Side-chain requirements for an antibody Fv against histidyl-tRNA synthetase

A lysine projects from a strand of histidyl-tRNA synthetase from Bacilli, at a site where both chains of the starting antibody Fv meet it. The site also takes in a threonine-rich loop and a helix bearing nonpolar and charged side chains. All structures and binding outcomes described here are computed, not measured.

Target sequence: MLALEEEGIELDIEENLDLFIVTMGDQADRYAVKLLNHLRHNGIKADKDYLQRKIKGQMKQADRLGAKFTIVIGDQELENNKIDVKNMTTGESETIELDALVEYFKK

Starting Fv: VH: EVQLVESGGGLVKPGGSLKLSCAASGFTFSSYFMSWVRQTPEKRLEWVAMISSDGSNTYYPDSVKGRFTISRDNAKNTLYLQMSSLRSEDTAMYYCARHAKNRRMDYWGQGTLVTVSA VL: DIQMTQSPASQSASLGESVTITCLASQTISYDLAWYQQKPGKSPQLLIYAALVLADGVPSRFSGSGSGTKFSFKISSLQAEDFVSYYCQQYRSTPLTFGGGTKLEIK

The two are predicted to dock like this:
């Protein structure tokens, strides 16, 4: 294990994560489980935190995993059915409907 | 170790031109967005240009648009800033900065001084 | 353009005290805020990104909070080396913009 961790360069050449889902609150976290399954069923490499970390821990995890895109889901995003999809390479964000995430990544 | 070393600063008259260079080492230069940021004598920080990793997109504030051109040569690991129609308010320390993901500037050079004076 | 209003412009404090610096954005920038430290005669150094996340190697006495339009930066248990200048910067949209800076001075 230590030797593999010291060879972190090899881990950096793994398949890049398409999307990391950051959540705020229990409702968002439960929704994100369903969303994650839906995204993965459609071939999108998505992940989320499973250790109930606070938002800054989740953002740091998204950075370490090299996610191409991130979203932050809280109560407001669920209520409005809107999400900012942040491109981690360019820093640009696009507001779309939550229901359009699969379509966003398939284009 | 990431290193960014600016050069090309100096004294120039109003209306003049100057080209700054930034030599990059210690990272894969072609994978990163790069910026020029200046710091005025009053210590204000002003972003003045950004360029995408492959050079296909450039961004400028209105204060320098049409006068400054950012460019890069990825084969030489070098970032450039061509400045023209220089004004006294362009007097500043010019820093080269690397963008990490989501545009934060995680490494900065030590700067090169540009003085625009009659 | 997004204006960043940073306060205070200067602050005096004693060793071991805590201080808080505030930045206000003229429109929402979500979490797209960085805090930089600048020592005299040196270039800025990144301390905090994504409003909340400490950059690698930054001491834990530094912290950031906020989202949207109001952000705070706190230094707990001030050390002698902390009495320098600090800047916030939004990176939500171009033009990228900085706060006016805060000079922290020892009493």
């Amino acid at each position: 294990m230590l030797a593999l961790e010291e060879e972190g360069i090899e881990l950096d050449i793994e398949e890049n994560l398409d999307l990391f889902i950051v959540t705020m609150g229990d409702q968002a976290d439960r929704y994100a489980v369903k969303l994650l399954n839906h995204l993965r069923h459609n071939g999108i490499k998505a992940d989320k935190d499973y250790l109930q970390r606070k938002i800054k821990g989740q953002m740091k995890q998204a950075d370490r995993l090299g996610a191409k895109f991130t979203i932050v889901i809280g109560d407001q995003e669920l209520e409005n059915n809107k999400i900012d999809v942040k491109n981690m390479t360019t820093g640009e964000s696009e507001t779309i409907e939550l229901d359009a995430l699969v379509e966003y990544f398939k284009k | 170790e990431v290193q960014l070393v600016e050069s090309g600063g100096g004294l120039v008259k109003p209306g003049g031109s100057l080209k700054l260079s930034c030599a990059a080492s210690g990272f894969t230069f072609s994978s990163y967005f790069m910026s020029w940021v200046r710091q005025t004598p009053e210590k204000r920080l002003e972003w003045v240009a950004m360029i995408s990793s492959d050079g296909s997109n450039t961004y400028y504030p209105d204060s320098v648009k049409g006068r400054f051109t950012i460019s890069r040569d990825n084969a030489k690991n070098t970032l450039y800033l061509q400045m023209s129609s220089l004004r006294s308010e362009d007097t500043a320390m010019y820093y080269c900065a690397r963008h990490a993901k989501n545009r934060r500037m995680d490494y900065w050079g030590q700067g090169t001084l540009v003085t625009v004076s009659a | 353009d997004i204006q960043m209003t940073q306060s205070p412009a200067s602050q005096s404090a004693s060793l071991g005290e805590s201080v808080t610096i505030t930045c206000l954005a003229s429109q929402t920038i979500s979490y797209d805020l960085a805090w930089y430290q600048q020592k005299p005669g040196k270039s800025p150094q990144l301390l905090i990104y994504a409003a909340l996340v400490l950059a690698d190697g930054v001491p834990s006495r530094f912290s950031g909070s906020g989202s949207g339009t109001k952000f705070s930066f706190k230094i707990s248990s001030l050390q002698a080396e902390d009495f320098v200048s600090y800047y916030c910067q939004q990176y939500r949209s171009t033009p990228l913009t900085f706060g006016g800076g805060t000079k922290l001075e020892i009493k």

Numbering is sequential along each chain, and binder residues are labelled heavy or light. Each step edits the best design so far and is judged against it.

(1) Heavy F33→N / light R92→Q replaces a ring resting on target T90 and an arginine that forms a salt bridge with target D84 and a hydrogen bond with S93. The result is a large predicted loss. The variant cannot be placed reliably on the target. Lost packing, lost charge pairing or both may be responsible.

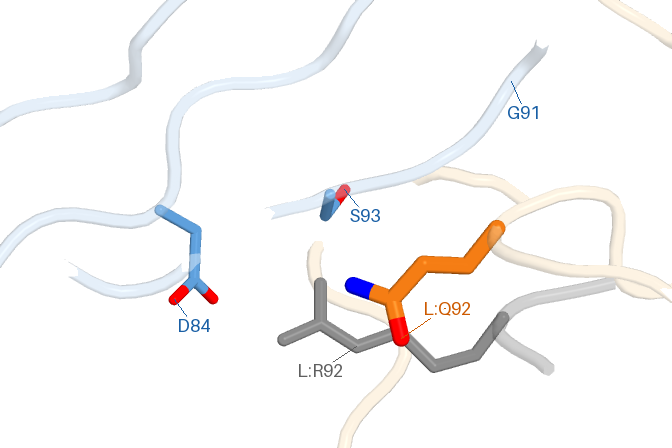
Light R92→Q is shown near target D84, G91 and S93, with the old side chain gray, the new one orange and target residues blue. Here and below, any dashes link polar atoms that lie close in one sampled model; the discussion ignores those that don't recur across predictions.

(2) Light D32→F exchanges the aspartate paired with the strand lysine, target K86, for an aromatic ring. This is predicted to be strongly deleterious, and no dependable pose emerges. Phenylalanine cannot balance the lysine's charge, which suggests that the salt bridge matters.

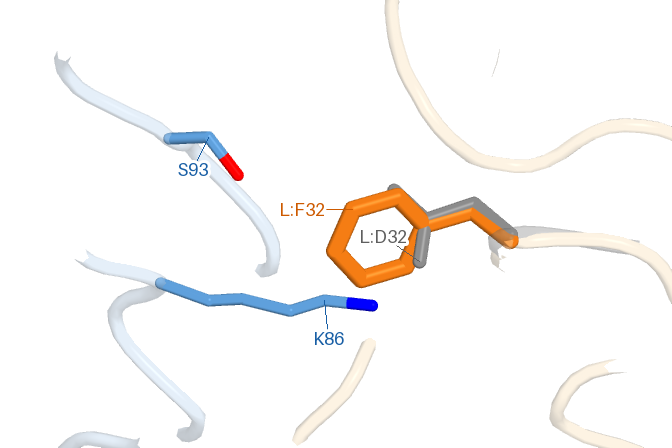
Light D32→F is laid onto the earlier pose beside target K86 and S93.

(3) Heavy F33→P / light V53→Y alters the ring on target T90 and a valine lying against target K56 and K60. The modelled interface deteriorates sharply, leaving the binding geometry uncertain. Proline may distort the backbone and tyrosine may crowd the helix, but their effects cannot be separated.

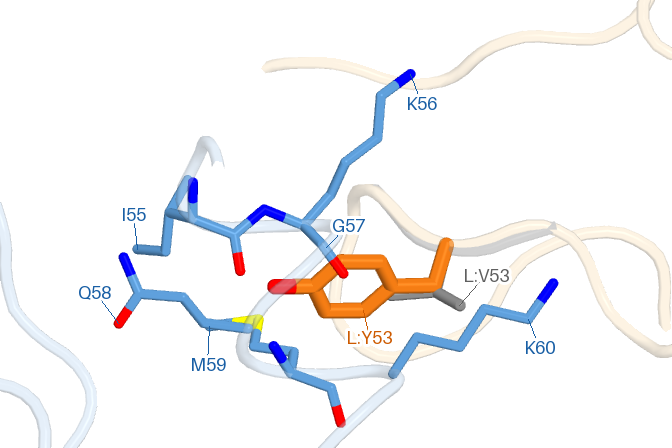
Light V53→Y is superimposed on the earlier pose along target I55 to K60.

(4) Light L52→I substitutes an isomer for the leucine touching target K56. The predicted effect is negative. Isoleucine keeps that contact and also reaches target I55 and M59, so the contacts alone do not explain the loss. Branching closer to the backbone may suit this CDR-L2 position less well.

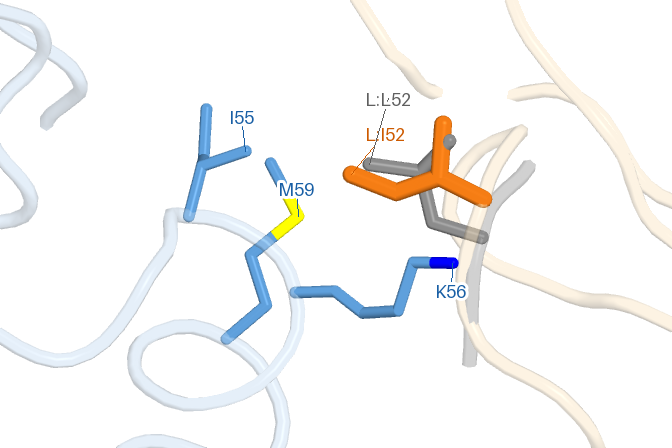
Light L52→I appears with target I55, K56 and M59.

(5) Light L52→F puts a ring in place of the same leucine on target K56. The edit is predicted to be very damaging, with no well-defined complex. Taken with the isoleucine result, this suggests that shape counts here and that hydrophobicity is not enough.

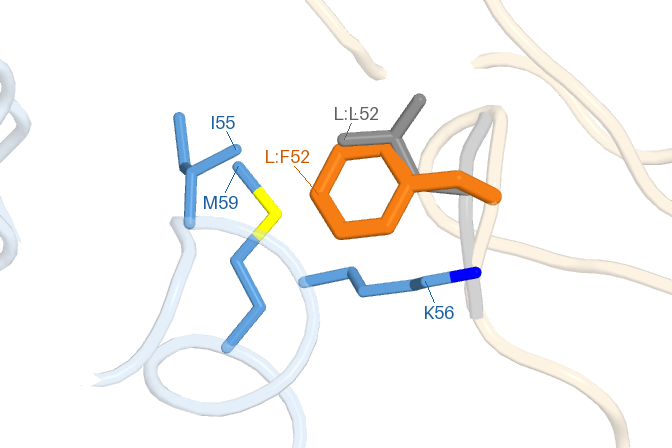
Light L52→F is overlaid on the earlier pose near target I55, K56 and M59.

(6) Light L52→Q / light V53→E introduces polar groups where leucine touches target K56 and valine touches K56 and K60. A large predicted loss follows, and the model finds no convincing arrangement. Although glutamate could in principle pair with either lysine, this patch may prefer nonpolar contact with their hydrocarbon stems.

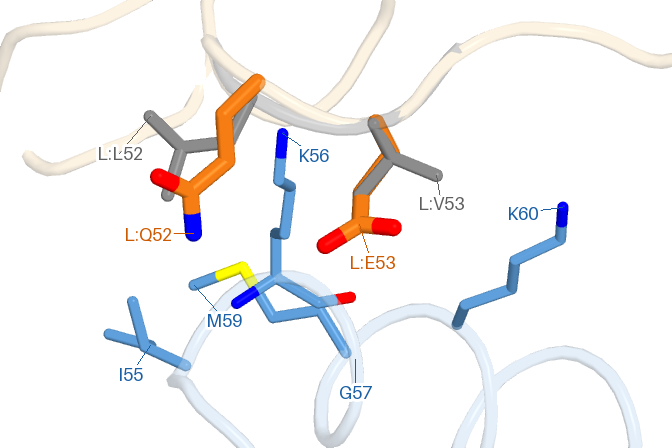
Light L52→Q / light V53→E is laid onto the earlier pose beside target I55, K56, M59 and K60.

(7) Heavy R104→Y / light L54→I changes an arginine salt-bridged to target D63 and a leucine that only grazes target K60. The predicted effect is strongly negative, and new contacts cannot be assigned. Removal of the salt bridge is a plausible cause, though neither edit is tested alone.

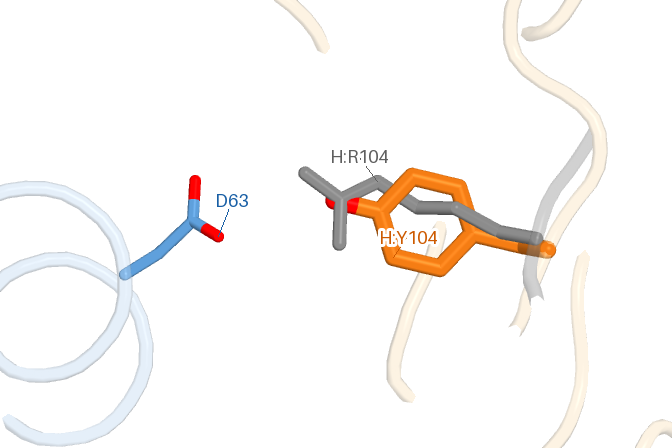
Heavy R104→Y is superimposed on the earlier pose next to target D63.

(8) Heavy R103→S / light R92→S shortens two arginines. The first lies along target T90, G91 and E92, bonding to the T90 backbone and pairing with E92, while the second engages target D84 and S93. The combination is predicted to be highly deleterious and yields no trustworthy pose. Serine probably lacks both the reach and the charge to serve these acidic partners.

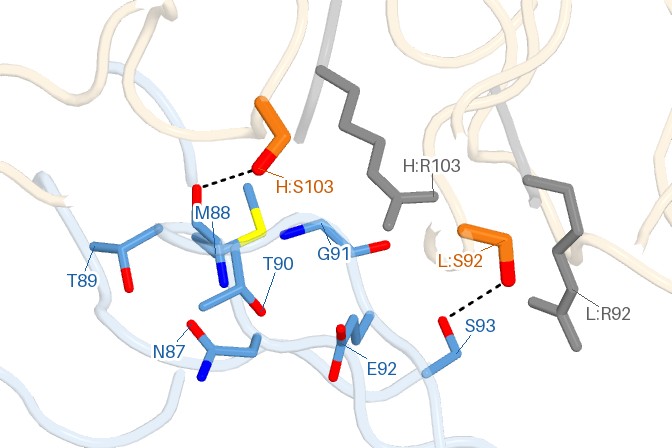
Heavy R103→S / light R92→S is shown with target N87 to S93.

(9) Heavy K101→R / light Y31→W edits a lysine that bonds to the target G66 backbone and touches M88, together with a tyrosine resting on target I55 and M59. The modelled interface improves, and both edits are carried forward. The arginine forms a salt bridge with target D63, donates hydrogen bonds to the D63 and A67 backbones, and lies against G66 and M88. The tryptophan retains target I55 and M59 while adding M24 and V72. Guanidinium offers more hydrogen-bond donors and indole covers more nonpolar surface, so either or both could account for the gain.

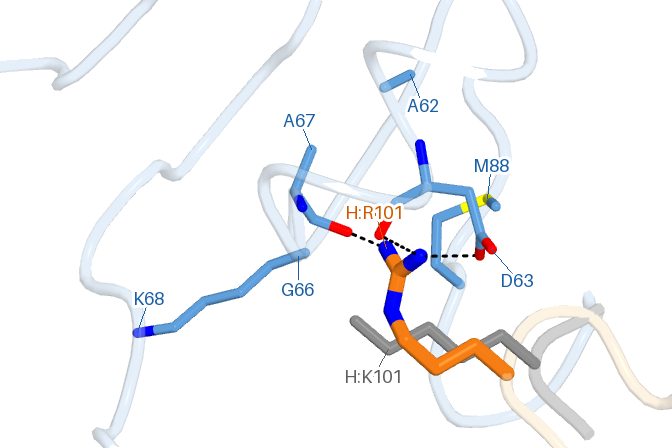
Heavy K101→R appears among target D63, G66, A67 and M88.

(10) Light L52→F is tried in this new background, where the leucine still contacts target K56. It again brings a large predicted loss without a reliable pose. The edits elsewhere apparently do nothing to accommodate a ring at this position.

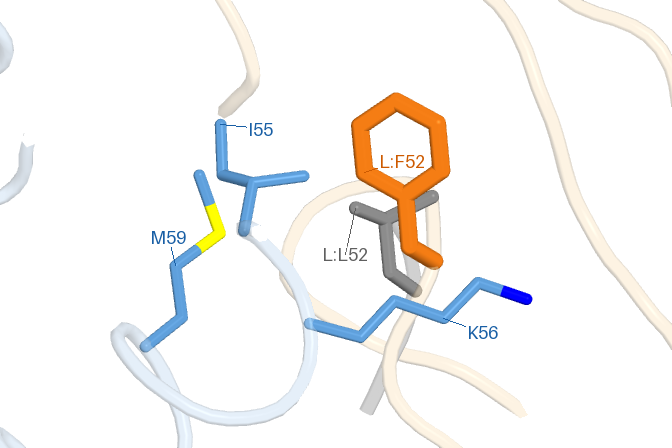
Light L52→F is shown beside target I55, K56 and M59.

(11) Light Y91→T replaces a CDR-L3 tyrosine in marginal contact with target K86 and G91. The edit is predicted to be beneficial and joins the best design so far. Threonine itself makes no persistent contact with the target. Elsewhere, heavy F33 gains packing against target T89, and light R92 comes close to the similarly charged target K86. The smaller side chain may let neighbouring loops settle more favourably despite that repulsion, but the evidence is indirect.

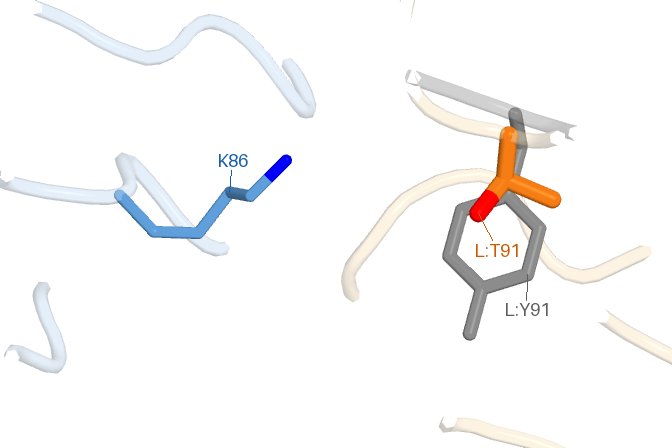
Light Y91→T is drawn with target K86.

(12) Heavy F33→L / heavy R103→H changes the ring now covering target T89 and T90, and the arginine that bonds to the T90 backbone, touches G91 and pairs with E92. The modelled interface deteriorates. The pose shifts, with leucine keeping only target T89 and histidine only G91. A looser hold on this loop is the likely reason, although the share of each edit is unknown.

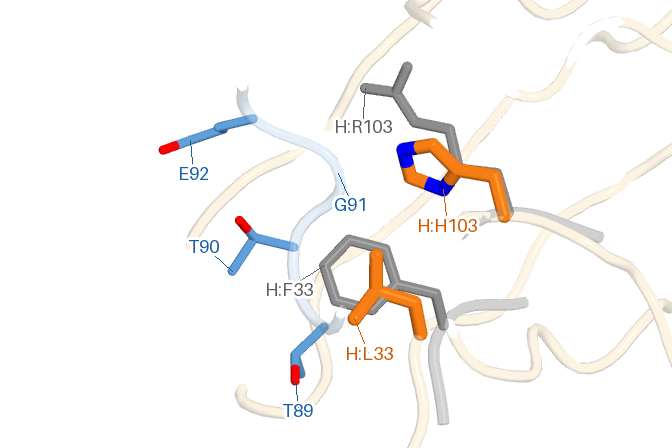
Heavy F33→L / heavy R103→H appears with target T89, T90, G91 and E92.

(13) Light Y49→R replaces a framework tyrosine that lies against target D63 and hydrogen-bonds to it. This is predicted to be severely damaging, and the complex has no secure geometry. Since heavy R101 and R104 already pair with that aspartate, a third arginine may concentrate too much positive charge.

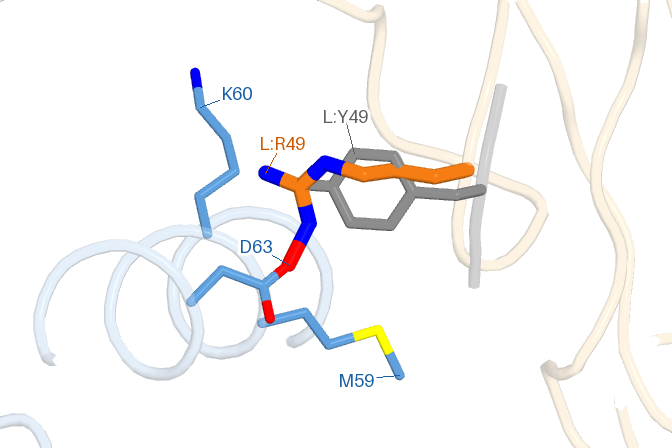
Light Y49→R is shown near target M59, K60 and D63.

(14) Light D32→W installs an indole in place of the aspartate salt-bridged to target K86. The predicted effect is large and negative. Tryptophan touches target M59, T70 and K86 and hydrogen-bonds to D84, and light S30, L52 and T91 also gain contacts. However, the salt bridge disappears, and heavy N102 loses its hydrogen bond and packing with target K86. As with phenylalanine, an aromatic surface seems a poor substitute for a negative charge beside this lysine.

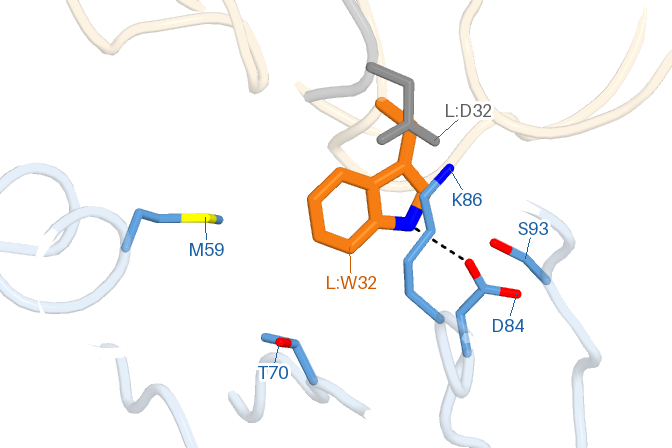
Light D32→W is drawn among target M59, T70, D84, K86 and S93.

(15) Heavy R103→K conserves the charge of the arginine that engages the target T90 backbone, G91 and E92. The outcome is a large predicted loss. Lysine rests on target T90 and G91 but makes neither the backbone hydrogen bond nor the salt bridge, and heavy N102 no longer packs against target K86. The position probably depends on the reach and geometry of guanidinium, which is consistent with the serine and histidine variants.

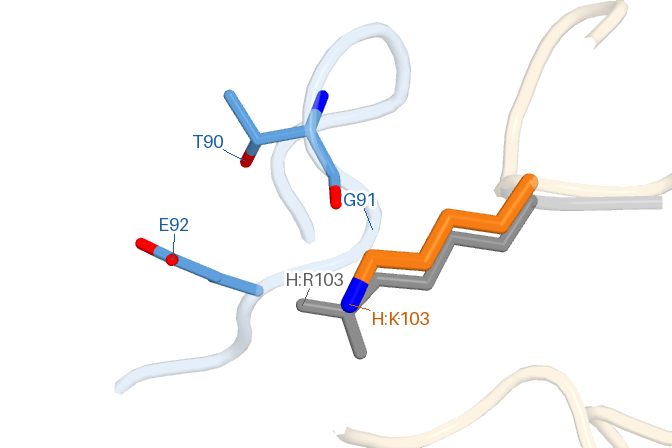
Heavy R103→K is shown beside target T90, G91 and E92.

The best design overall is that of step 11, which carries heavy K101→R / light Y31→W / light Y91→T. It shows a large predicted gain over the start, and its interface is modelled with confidence.

Final Fv: VH: EVQLVESGGGLVKPGGSLKLSCAASGFTFSSYFMSWVRQTPEKRLEWVAMISSDGSNTYYPDSVKGRFTISRDNAKNTLYLQMSSLRSEDTAMYYCARHARNRRMDYWGQGTLVTVSA VL: DIQMTQSPASQSASLGESVTITCLASQTISWDLAWYQQKPGKSPQLLIYAALVLADGVPSRFSGSGSGTKFSFKISSLQAEDFVSYYCQQTRSTPLTFGGGTKLEIK

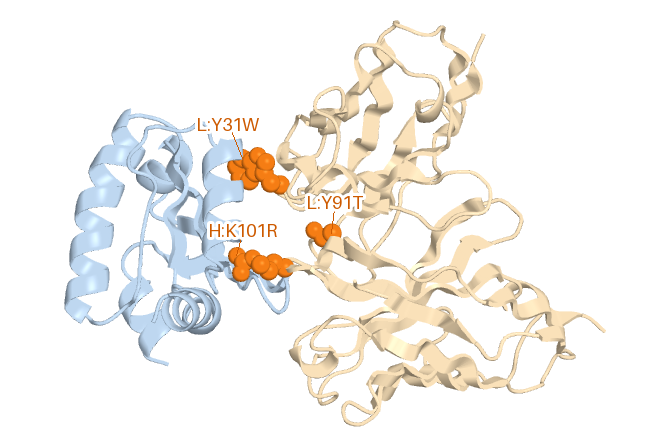
The final complex is shown with the target pale blue, the binder pale orange and side chains that differ from the start as orange spheres.

The predictions favour a binder that gives the charged residues of this site precisely shaped partners. Target K86 takes an aspartate at light 32, supported by heavy N102, which also bonds backbone to backbone with target M88. Target E92 and the T90 backbone call for arginine at heavy 103. Target D63 is held by arginines at heavy 101 and 104 and tyrosine at light 49, while arginine at light 92 pairs with target D84.

For packing, the favoured design has tryptophan at light 31 over target M24, I55, M59 and V72, phenylalanine at heavy 33 on the threonine loop, and leucine and valine at light 52 and 53 against the helix lysines. Threonine is preferred to tyrosine at light 91. The preferences at heavy 33, 101 and 104 and light 31, 53 and 92 rest on paired edits and are less certain. The predictions argue against aromatic residues at light 32, isoleucine or phenylalanine at light 52, arginine at light 49 and lysine at heavy 103, even where such edits add contacts or preserve charge.